The target is the ferrous iron transporter FeoA-like domain-containing protein from Olsenella.

Target sequence: MNLSKATAGSRVRVTRLGGDMRQLSRLASVGVIPGSVLQVRRNDRRRPLLVFSRDTLLALGRRGCDDIQVEEVSA

Starting nanobody binder, numbered sequentially along the chain: QLQLVESGGGLVQAGGSLRLSCTASGSVYSMGWFRQGPGKEREFVAYITWSDGVTYYADSVKGRFTISRDNAKNTLYLQMNSLKSEDTAVYYCAAVSDDPDEGNPVWGKGTRVTVSS

This is the structural model for those sequences.
């Protein structure tokens, strides 16, 4: 599913990075690559998506999240 | 815990080539290369997804660097060609385990590449 549709409070695994290269480069630079698990902290469908990667809080623009594929994983 | 062993760094003249290797001790979802130059933040170089071989490169290395894998040896490679002084950095191997409960990257200790003019 698209990361933009992930439920707040859930954990998701990145299956594919695509789309906006600047945002993908930022994610990769903090070590977020396919297989990484993110915890979704906020997704109100308006503001940037907030996710935790390990101990780093990331704000992701809505447009870029449409191109990131994830799967939900057990909490 | 997943363990990573890098090798292949060294001193090379500008325009030269090096090949980096990284062997993982267990099953991986993807692996990649990152680098940190003197006084700079760690930056992404390239990654490859392990099962299907899909690659992605940072713009600064496209056309010069090639990432590849050997599934039988569980080994990641980075072929670095047309090296420039700007490529001088410690190069880190990174991997994410197949196990979703271990969804944080594991990092190697790094291998130094120095490009001299």
């Amino acid at each position: 599913m698209n990361l933009s549709k992930a439920t707040a409070g859930s954990r998701v695994r990145v299956t594919r990075l695509g789309g906006d290269m600047r945002q993908l480069s930022r994610l990769a630079s903090v070590g977020v690559i396919p297989g990484s698990v993110l915890q979704v902290r906020r997704n109100d469908r308006r503001r940037p998506l907030l996710v935790f990667s390990r101990d780093t809080l990331l704000a992701l623009g809505r447009r870029g999240c449409d191109d990131i594929q994830v799967e939900e994983v057990s909490a | 815990q997943l363990q990573l062993v890098e090798s292949g760094g060294g001193l090379v003249q500008a325009g030269g080539s090096l090949r980096l290797s990284c062997t993982a001790s267990g099953s991986v979802y993807s692996m990649g290369w990152f680098r940190q130059g003197p006084g700079k933040e760690r930056e992404f170089v390239a990654y490859i997804t392990w099962s299907d071989g899909v690659t992605y490169y940072a713009d600064s290395v496209k056309g010069r660097f090639t990432i590849s894998r050997d599934n039988a040896k569980n080994t990641l490679y980075l072929q670095m060609n047309s090296l420039k002084s700007e490529d001088t950095a410690v190069y880190y191997c990174a991997a994410v385990s197949d196990d979703p409960d271990e969804g944080n990257p594991v990092w190697g200790k790094g291998t130094r590449v120095t490009v001299s003019s």

All structures and binding effects here are model predictions, so experiments might show something different.

## Round 1: positions 31 and 56

What do the binder mutations M31->W and Y56->N do? M31 has no consistent target contact, while Y56 rests against target L24.

Prediction: Predicted affinity falls, and the variant cannot be placed reliably. Losing the ring beside target L24 may contribute, as may added bulk at 31. The starting design remains the template, the best so far, on which new mutations are made.

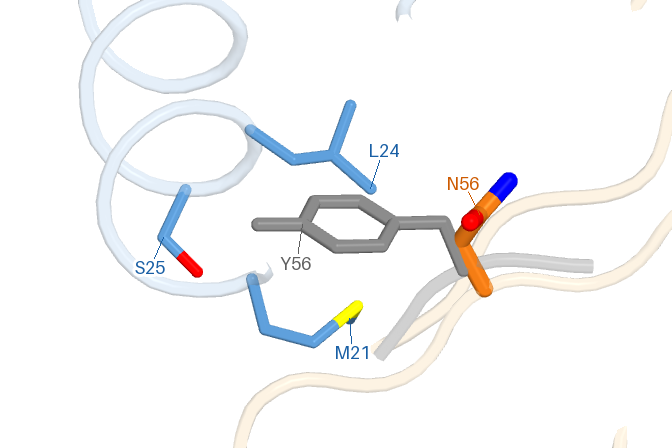
Y56->N near target M21, L24 and S25, with the old side chain gray, the new one orange and target residues blue. These views use one predicted model apiece and draw its polar contacts as dashes; only those that persist from model to model count as bonds in the text.

## Round 2: positions 100 and 103

How do P100->S and G103->Y fare? Binder P100 touches target V73 and hydrogen-bonds through its backbone to target R11. Binder G103 bonds backbone to backbone with target V37.

Prediction: The pair is predicted to be deleterious and is dropped. No dependable complex emerges. Proline restricts a backbone and glycine frees it, so either replacement could reshape the loop.

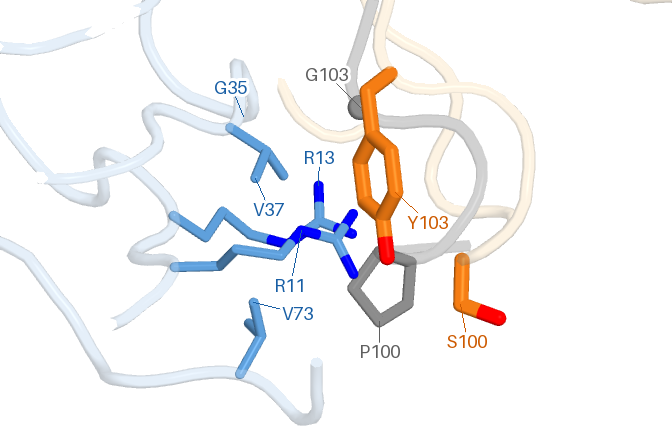
P100->S and G103->Y near target R11, V37 and V73.

## Round 3: positions 49 and 105

What follows from T49->I and P105->Y? The threonine contacts target P34, and the proline target G31.

Prediction: Predicted affinity holds about level, and the template stays. Binder I49 touches target R16 and P34, while binder Y105 reaches target I33 and hydrogen-bonds to target G31 and S36. Binder D52 gains a salt bridge to target R16. Losses at target V37 and V73 may offset these gains.

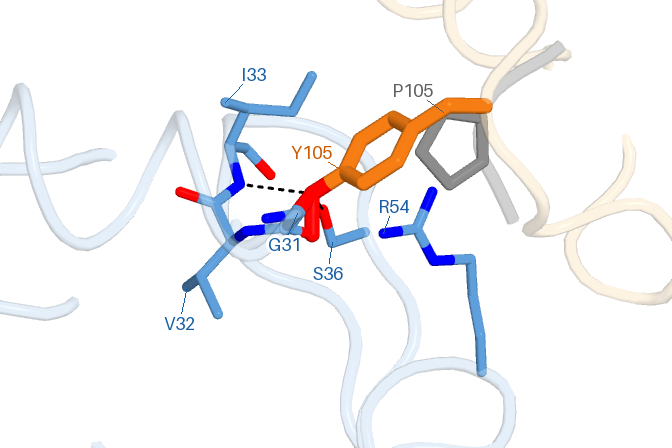
P105->Y near target G31, I33 and S36.

## Round 4: position 100

What does P100->L do alone? The proline meets target V73, and its backbone bonds to target R11.

Prediction: Leucine is predicted to be neutral and is not adopted. It keeps both contacts and also touches target R13, suggesting that another nonpolar side chain can stand in for proline.

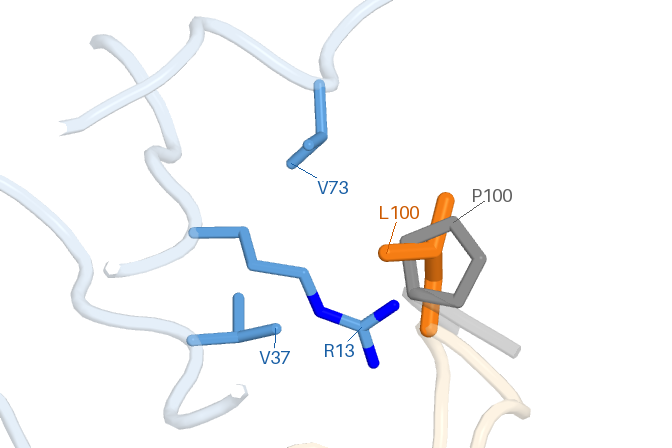
P100->L beside target R13, V37 and V73.

## Round 5: positions 29 and 32

How does the binder respond to Y29->W with G32->Y? Its Y29 lies against target R13, P34 and G35, while its G32 has no lasting contact.

Prediction: Predicted affinity falls, leaving the template unchanged. With no trustworthy binding mode, contacts cannot explain this, though a ring replacing glycine might crowd the nanobody's own structure.

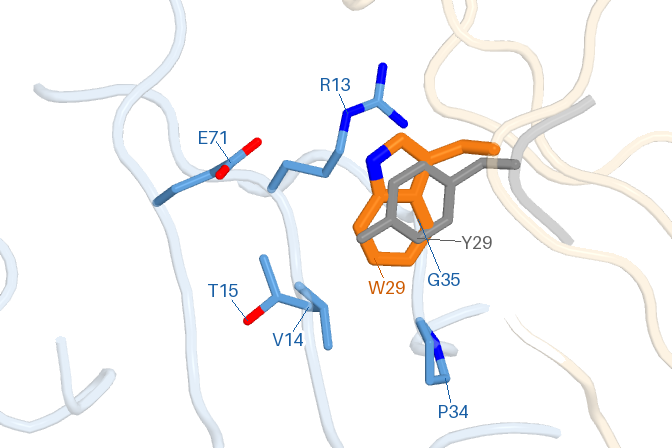
Y29->W near target R13, T15 and P34.

## Round 6: positions 29 and 30

What happens with Y29->V and S30->L? The tyrosine covers target R13, P34 and G35. The serine touches target P34 and hydrogen-bonds to its backbone.

Prediction: The pair is predicted to be strongly deleterious and is discarded. Its placement is uncertain, but valine offers less surface than a ring and leucine lacks serine's hydroxyl, so both could disturb the fit around target P34.

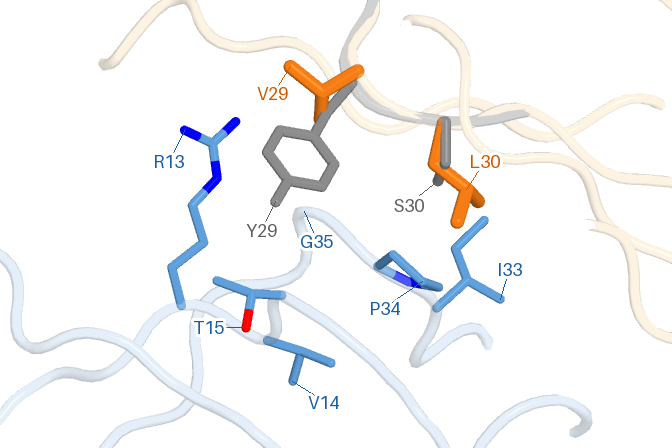
Y29->V and S30->L, laid onto the earlier design's pose, near target R13, P34 and G35.

## Round 7: position 47

What does removing a hydroxyl through Y47->F do? Binder Y47 sits against target L17, I33 and P34.

Prediction: Predicted affinity rises, and F47 enters the template. It touches only target I33, but binder F44 now meets target L24, and binder Y56 contacts target L17 and bonds to its backbone. A plain ring may suit this nonpolar patch and let its neighbours settle.

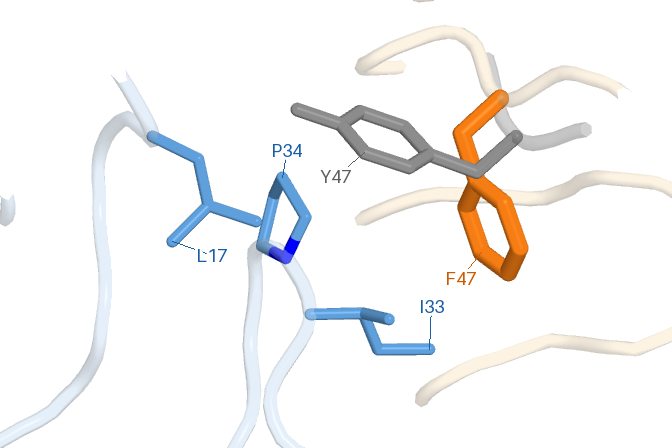
Y47->F among target L17, I33 and P34.

## Round 8: positions 47 and 100

What comes of F47->Y with P100->D? The phenylalanine contacts target I33, and the proline target R11 and V73.

Prediction: The combination is predicted to be deleterious and is not kept. Binder Y47 meets target I33 and P34, but D100 only grazes target R13. Binder S97 and D98 lose their backbone bonds to that arginine, and binder D101 its salt bridge to target R11. Aspartate may displace the loop, although undoing round 7 could also cost.

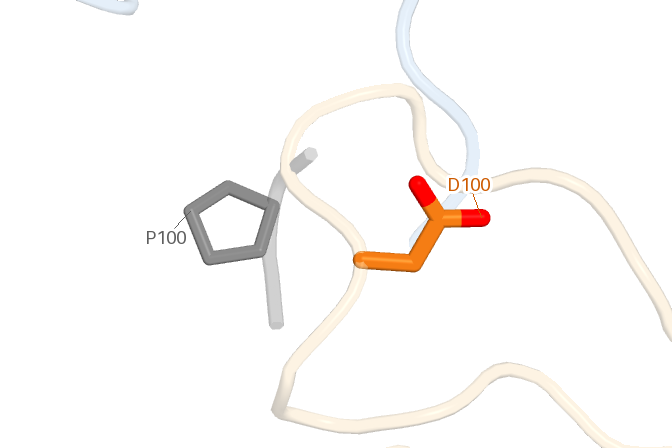
P100->D, with the old binder laid onto the new pose and no target residue close enough to draw.

## Round 9: positions 29 and 47

How do Y29->F and F47->Y compare with the template? Binder Y29 leans on target R13, P34 and G35, and binder F47 on target I33.

Prediction: Predicted affinity falls, so the template stands. The new F29 adds target T15 and Y47 adds target P34, while binder F44 leaves target L24. That reverses a gain from round 7, pointing tentatively to position 47.

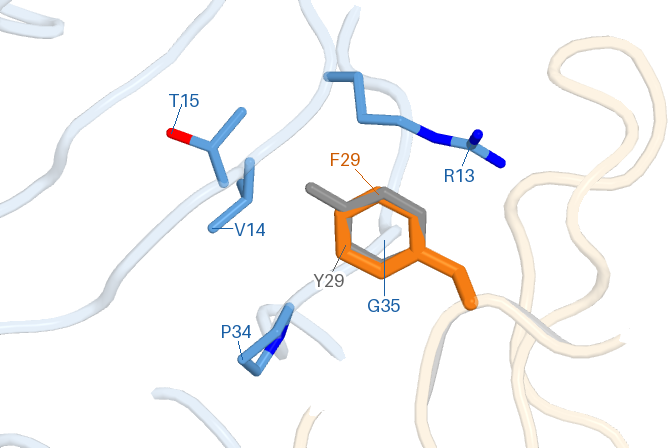
Y29->F near target R13, T15 and P34.

## Round 10: positions 29 and 101

What is the effect of Y29->Q with D101->T? The ring contacts target R13, P34 and G35, and the aspartate forms a salt bridge with target R11.

Prediction: Predicted affinity falls sharply, and neither mutation is kept. The complex is unresolved, but removing both an aromatic surface and a complementary charge is a plausible cause.

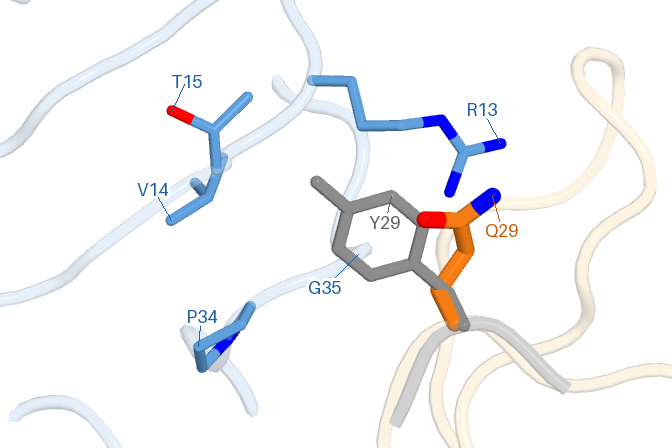
Y29->Q beside target R13, P34 and G35.

## Round 11: positions 29 and 103

What about Y29->R and G103->A? The tyrosine rests on target R13, P34 and G35, while the glycine bonds to the backbone of target V37.

Prediction: These are predicted to be strongly deleterious together and are dropped. No reliable arrangement is found. The new arginine might repel target R13, and alanine might strain the loop.

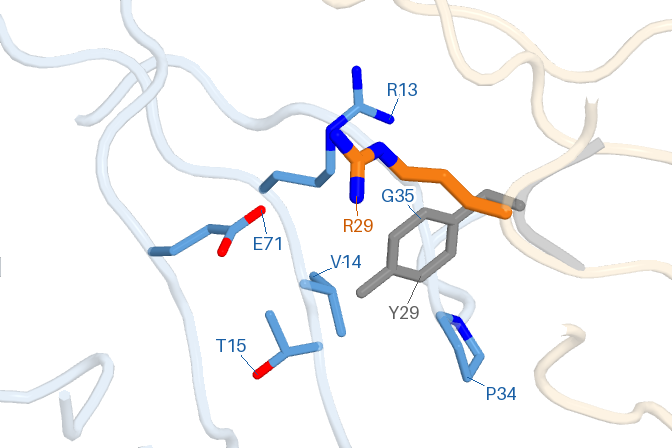
Y29->R near target R13, P34 and E71.

## Round 12: positions 29 and 97

What do Y29->F and S97->F bring? The tyrosine touches target R13, P34 and G35, and the serine's backbone bonds to the same arginine.

Prediction: A fall in predicted affinity leaves the template as it is. Both phenylalanines preserve the old contacts, which therefore do not explain the result.

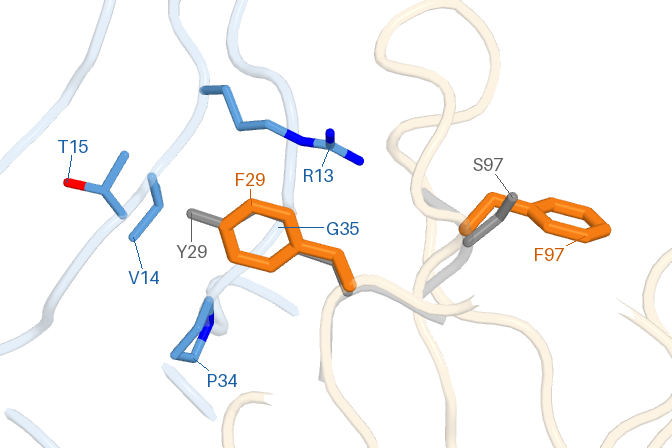
Y29->F and S97->F near target R13, P34 and G35.

## Round 13: positions 29 and 103

How does Y29->Q fare alongside G103->F? The ring lies over target R13, P34 and G35, and the glycine pairs with the backbone of target V37.

Prediction: Predicted affinity falls steeply, and the variant is set aside without a credible binding mode. Every nonaromatic replacement at 29 so far accompanies a large loss, suggesting that a ring matters, though each comes with a second mutation.

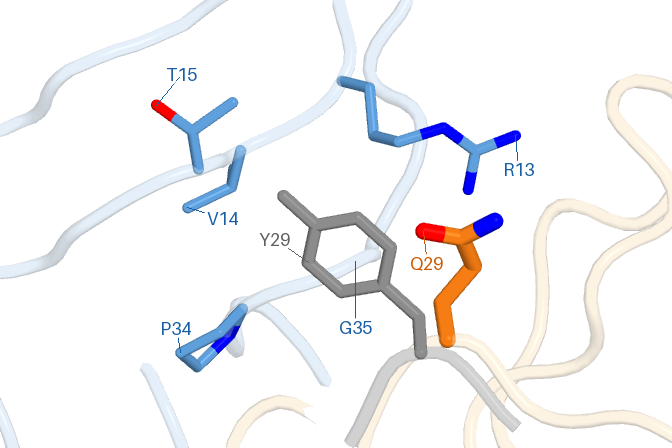
Y29->Q near target R13, T15 and P34.

## Round 14: positions 29 and 98

What results from Y29->W with D98->Q? The tyrosine meets target R13, P34 and G35, and the aspartate's backbone bonds to target R13.

Prediction: The pair is predicted to be beneficial, and both join the template. Binder W29 keeps the old contacts and extends to target T15, while binder Q98 retains the backbone bond. The broader ring may cover this patch better, but either mutation could be responsible. In hindsight, G32->Y is the likelier problem in round 5.

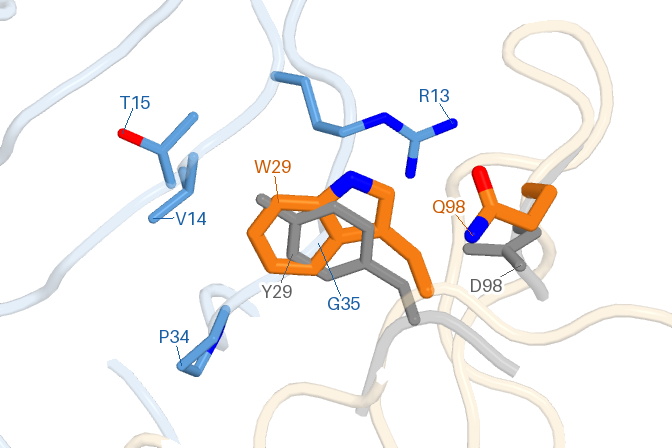
Y29->W and D98->Q near target R13, T15 and P34.

## Round 15: position 96

What does V96->H change? The valine nestles against target I33 and G35.

Prediction: Predicted affinity falls, so valine stays. Histidine keeps those contacts and hydrogen-bonds to target G35 and S36. However, binder G103 loses its bond to target V37, and binder P105 leaves target G31 and I33. The larger, polar ring seems to gain its bonds by pushing the rest of the loop away.

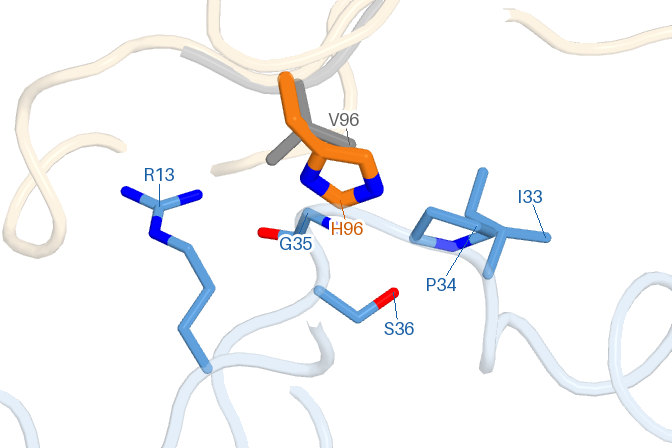
V96->H beside target I33, G35 and S36.

## Round 16: positions 47 and 102

How do F47->Y and E102->D play out? Binder F47 touches target I33, while binder E102 has no regular target partner.

Prediction: They are predicted to be deleterious as a pair and are not retained. Binder Y47 adds target P34, binder Y56 loses target L24, and D102 still has no steady contact. The restored hydroxyl is the likelier cause, given round 7.

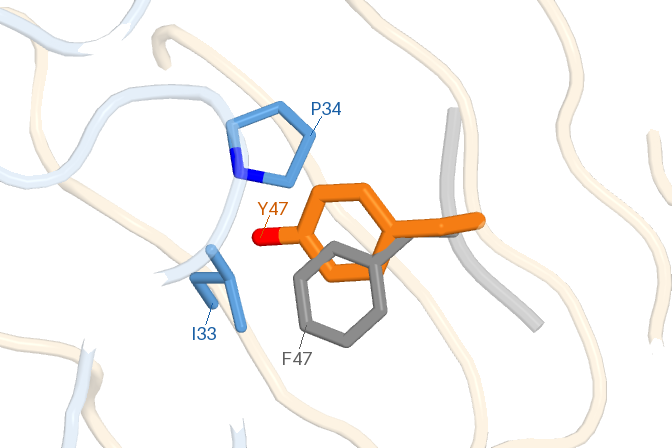
F47->Y beside target I33 and P34.

## Round 17: positions 47 and 54

What happens when F47->Y accompanies V54->F? The old residues touch target I33 and R16, respectively.

Prediction: Predicted affinity rises, and the template takes both. Binder Y47 now bonds to the backbone of target L17 and contacts target L17, L24 and P34. Binder F54 lies against target R16, and binder Y56 shifts to target G18 and G19. A ring against arginine may favor an arrangement that gives the Y47 hydroxyl a partner, which it lacks in rounds 8, 9 and 16. V54->F is not tested alone, however.

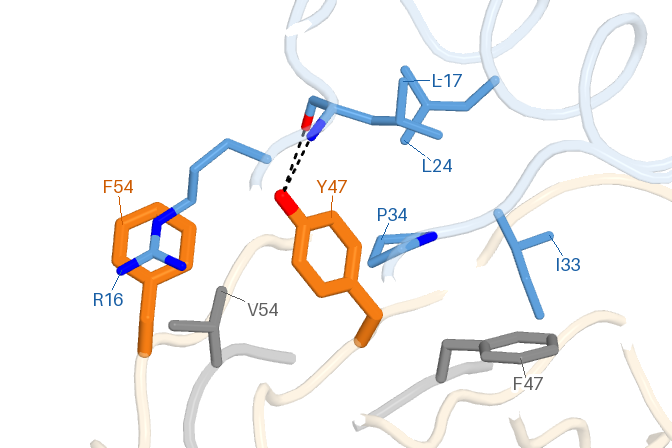
F47->Y and V54->F near target R16, L17, L24 and P34.

## Round 18: positions 49 and 96

What do T49->I and V96->H do together? The threonine only brushes target T15 and R16, while the valine contacts target I33, G35 and S36.

Prediction: The pair is predicted to be strongly deleterious and is rejected. Binder I49 reaches target R16 and P34, and binder H96 bonds to target S36. Meanwhile, binder Y47 and F44 lose their bonds to target L17 and S25. Histidine probably contributes, as in round 15, and isoleucine may add to the disturbance.

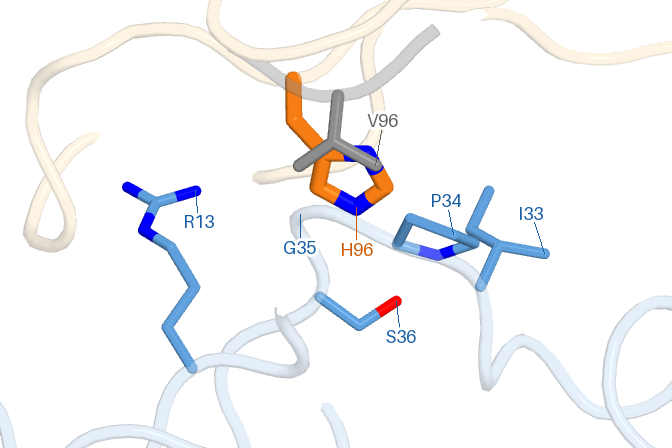
V96->H near target I33, G35 and S36.

## Round 19: positions 29 and 49

Where do W29->Y and T49->I lead? The tryptophan spans target R13, T15, P34 and G35, and the threonine skims target T15 and R16.

Prediction: Predicted affinity falls, and the template is unchanged. Binder Y29 keeps the same partners and I49 touches target P34, but binder Y47 loses target L24 and binder V96 loses target S36. Either the smaller ring or the bulkier isoleucine could shift the fit.

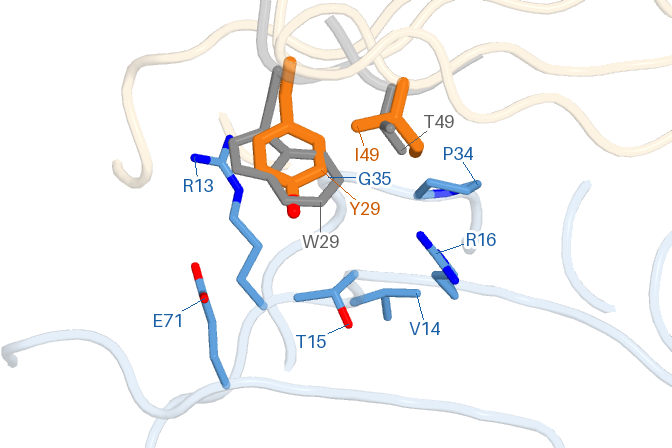
W29->Y and T49->I near target R13, T15, R16 and P34.

## What this target wants

The best design comes from round 17 and carries Y29->W, V54->F and D98->Q, with position 47 back at tyrosine. Its predicted affinity is far above that of the start, and its interface is modelled with moderate confidence.

Final sequence: QLQLVESGGGLVQAGGSLRLSCTASGSVWSMGWFRQGPGKEREFVAYITWSDGFTYYADSVKGRFTISRDNAKNTLYLQMNSLKSEDTAVYYCAAVSQDPDEGNPVWGKGTRVTVSS

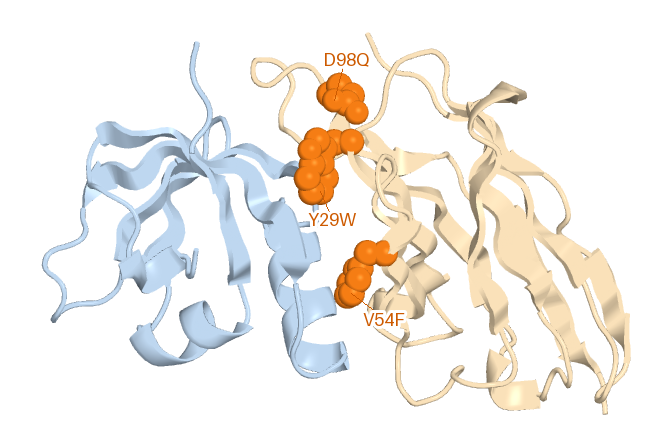
The final complex, with the target pale blue, the binder pale orange and side chains that differ from the start as orange spheres.

The predictions favor aromatic side chains around target P34 and the nearby nonpolar surface. At binder position 29 they favor a ring, probably tryptophan, beside an S30 that bonds to the target backbone. Position 47 depends on context: phenylalanine is preferred when a hydroxyl has no target partner, while tyrosine does well together with F54 against target R16. Binder F44 and Y56 extend this surface to target L24.

In the binder's long loop, the favored design keeps a compact, nonpolar V96 and backbone bonds from positions 97, 98, 100 and 103 to target R13, R11 and V37. Position 100 accepts proline or leucine. Acidic binder residues D52 and D101 complement target R16 and R11.

The predictions disfavor histidine at 96. Less certainly, because the mutations come in pairs, they disfavor nonaromatic residues at 29, polar ones at 100, and replacing G32 or G103. New contacts bring little predicted benefit when they displace existing ones.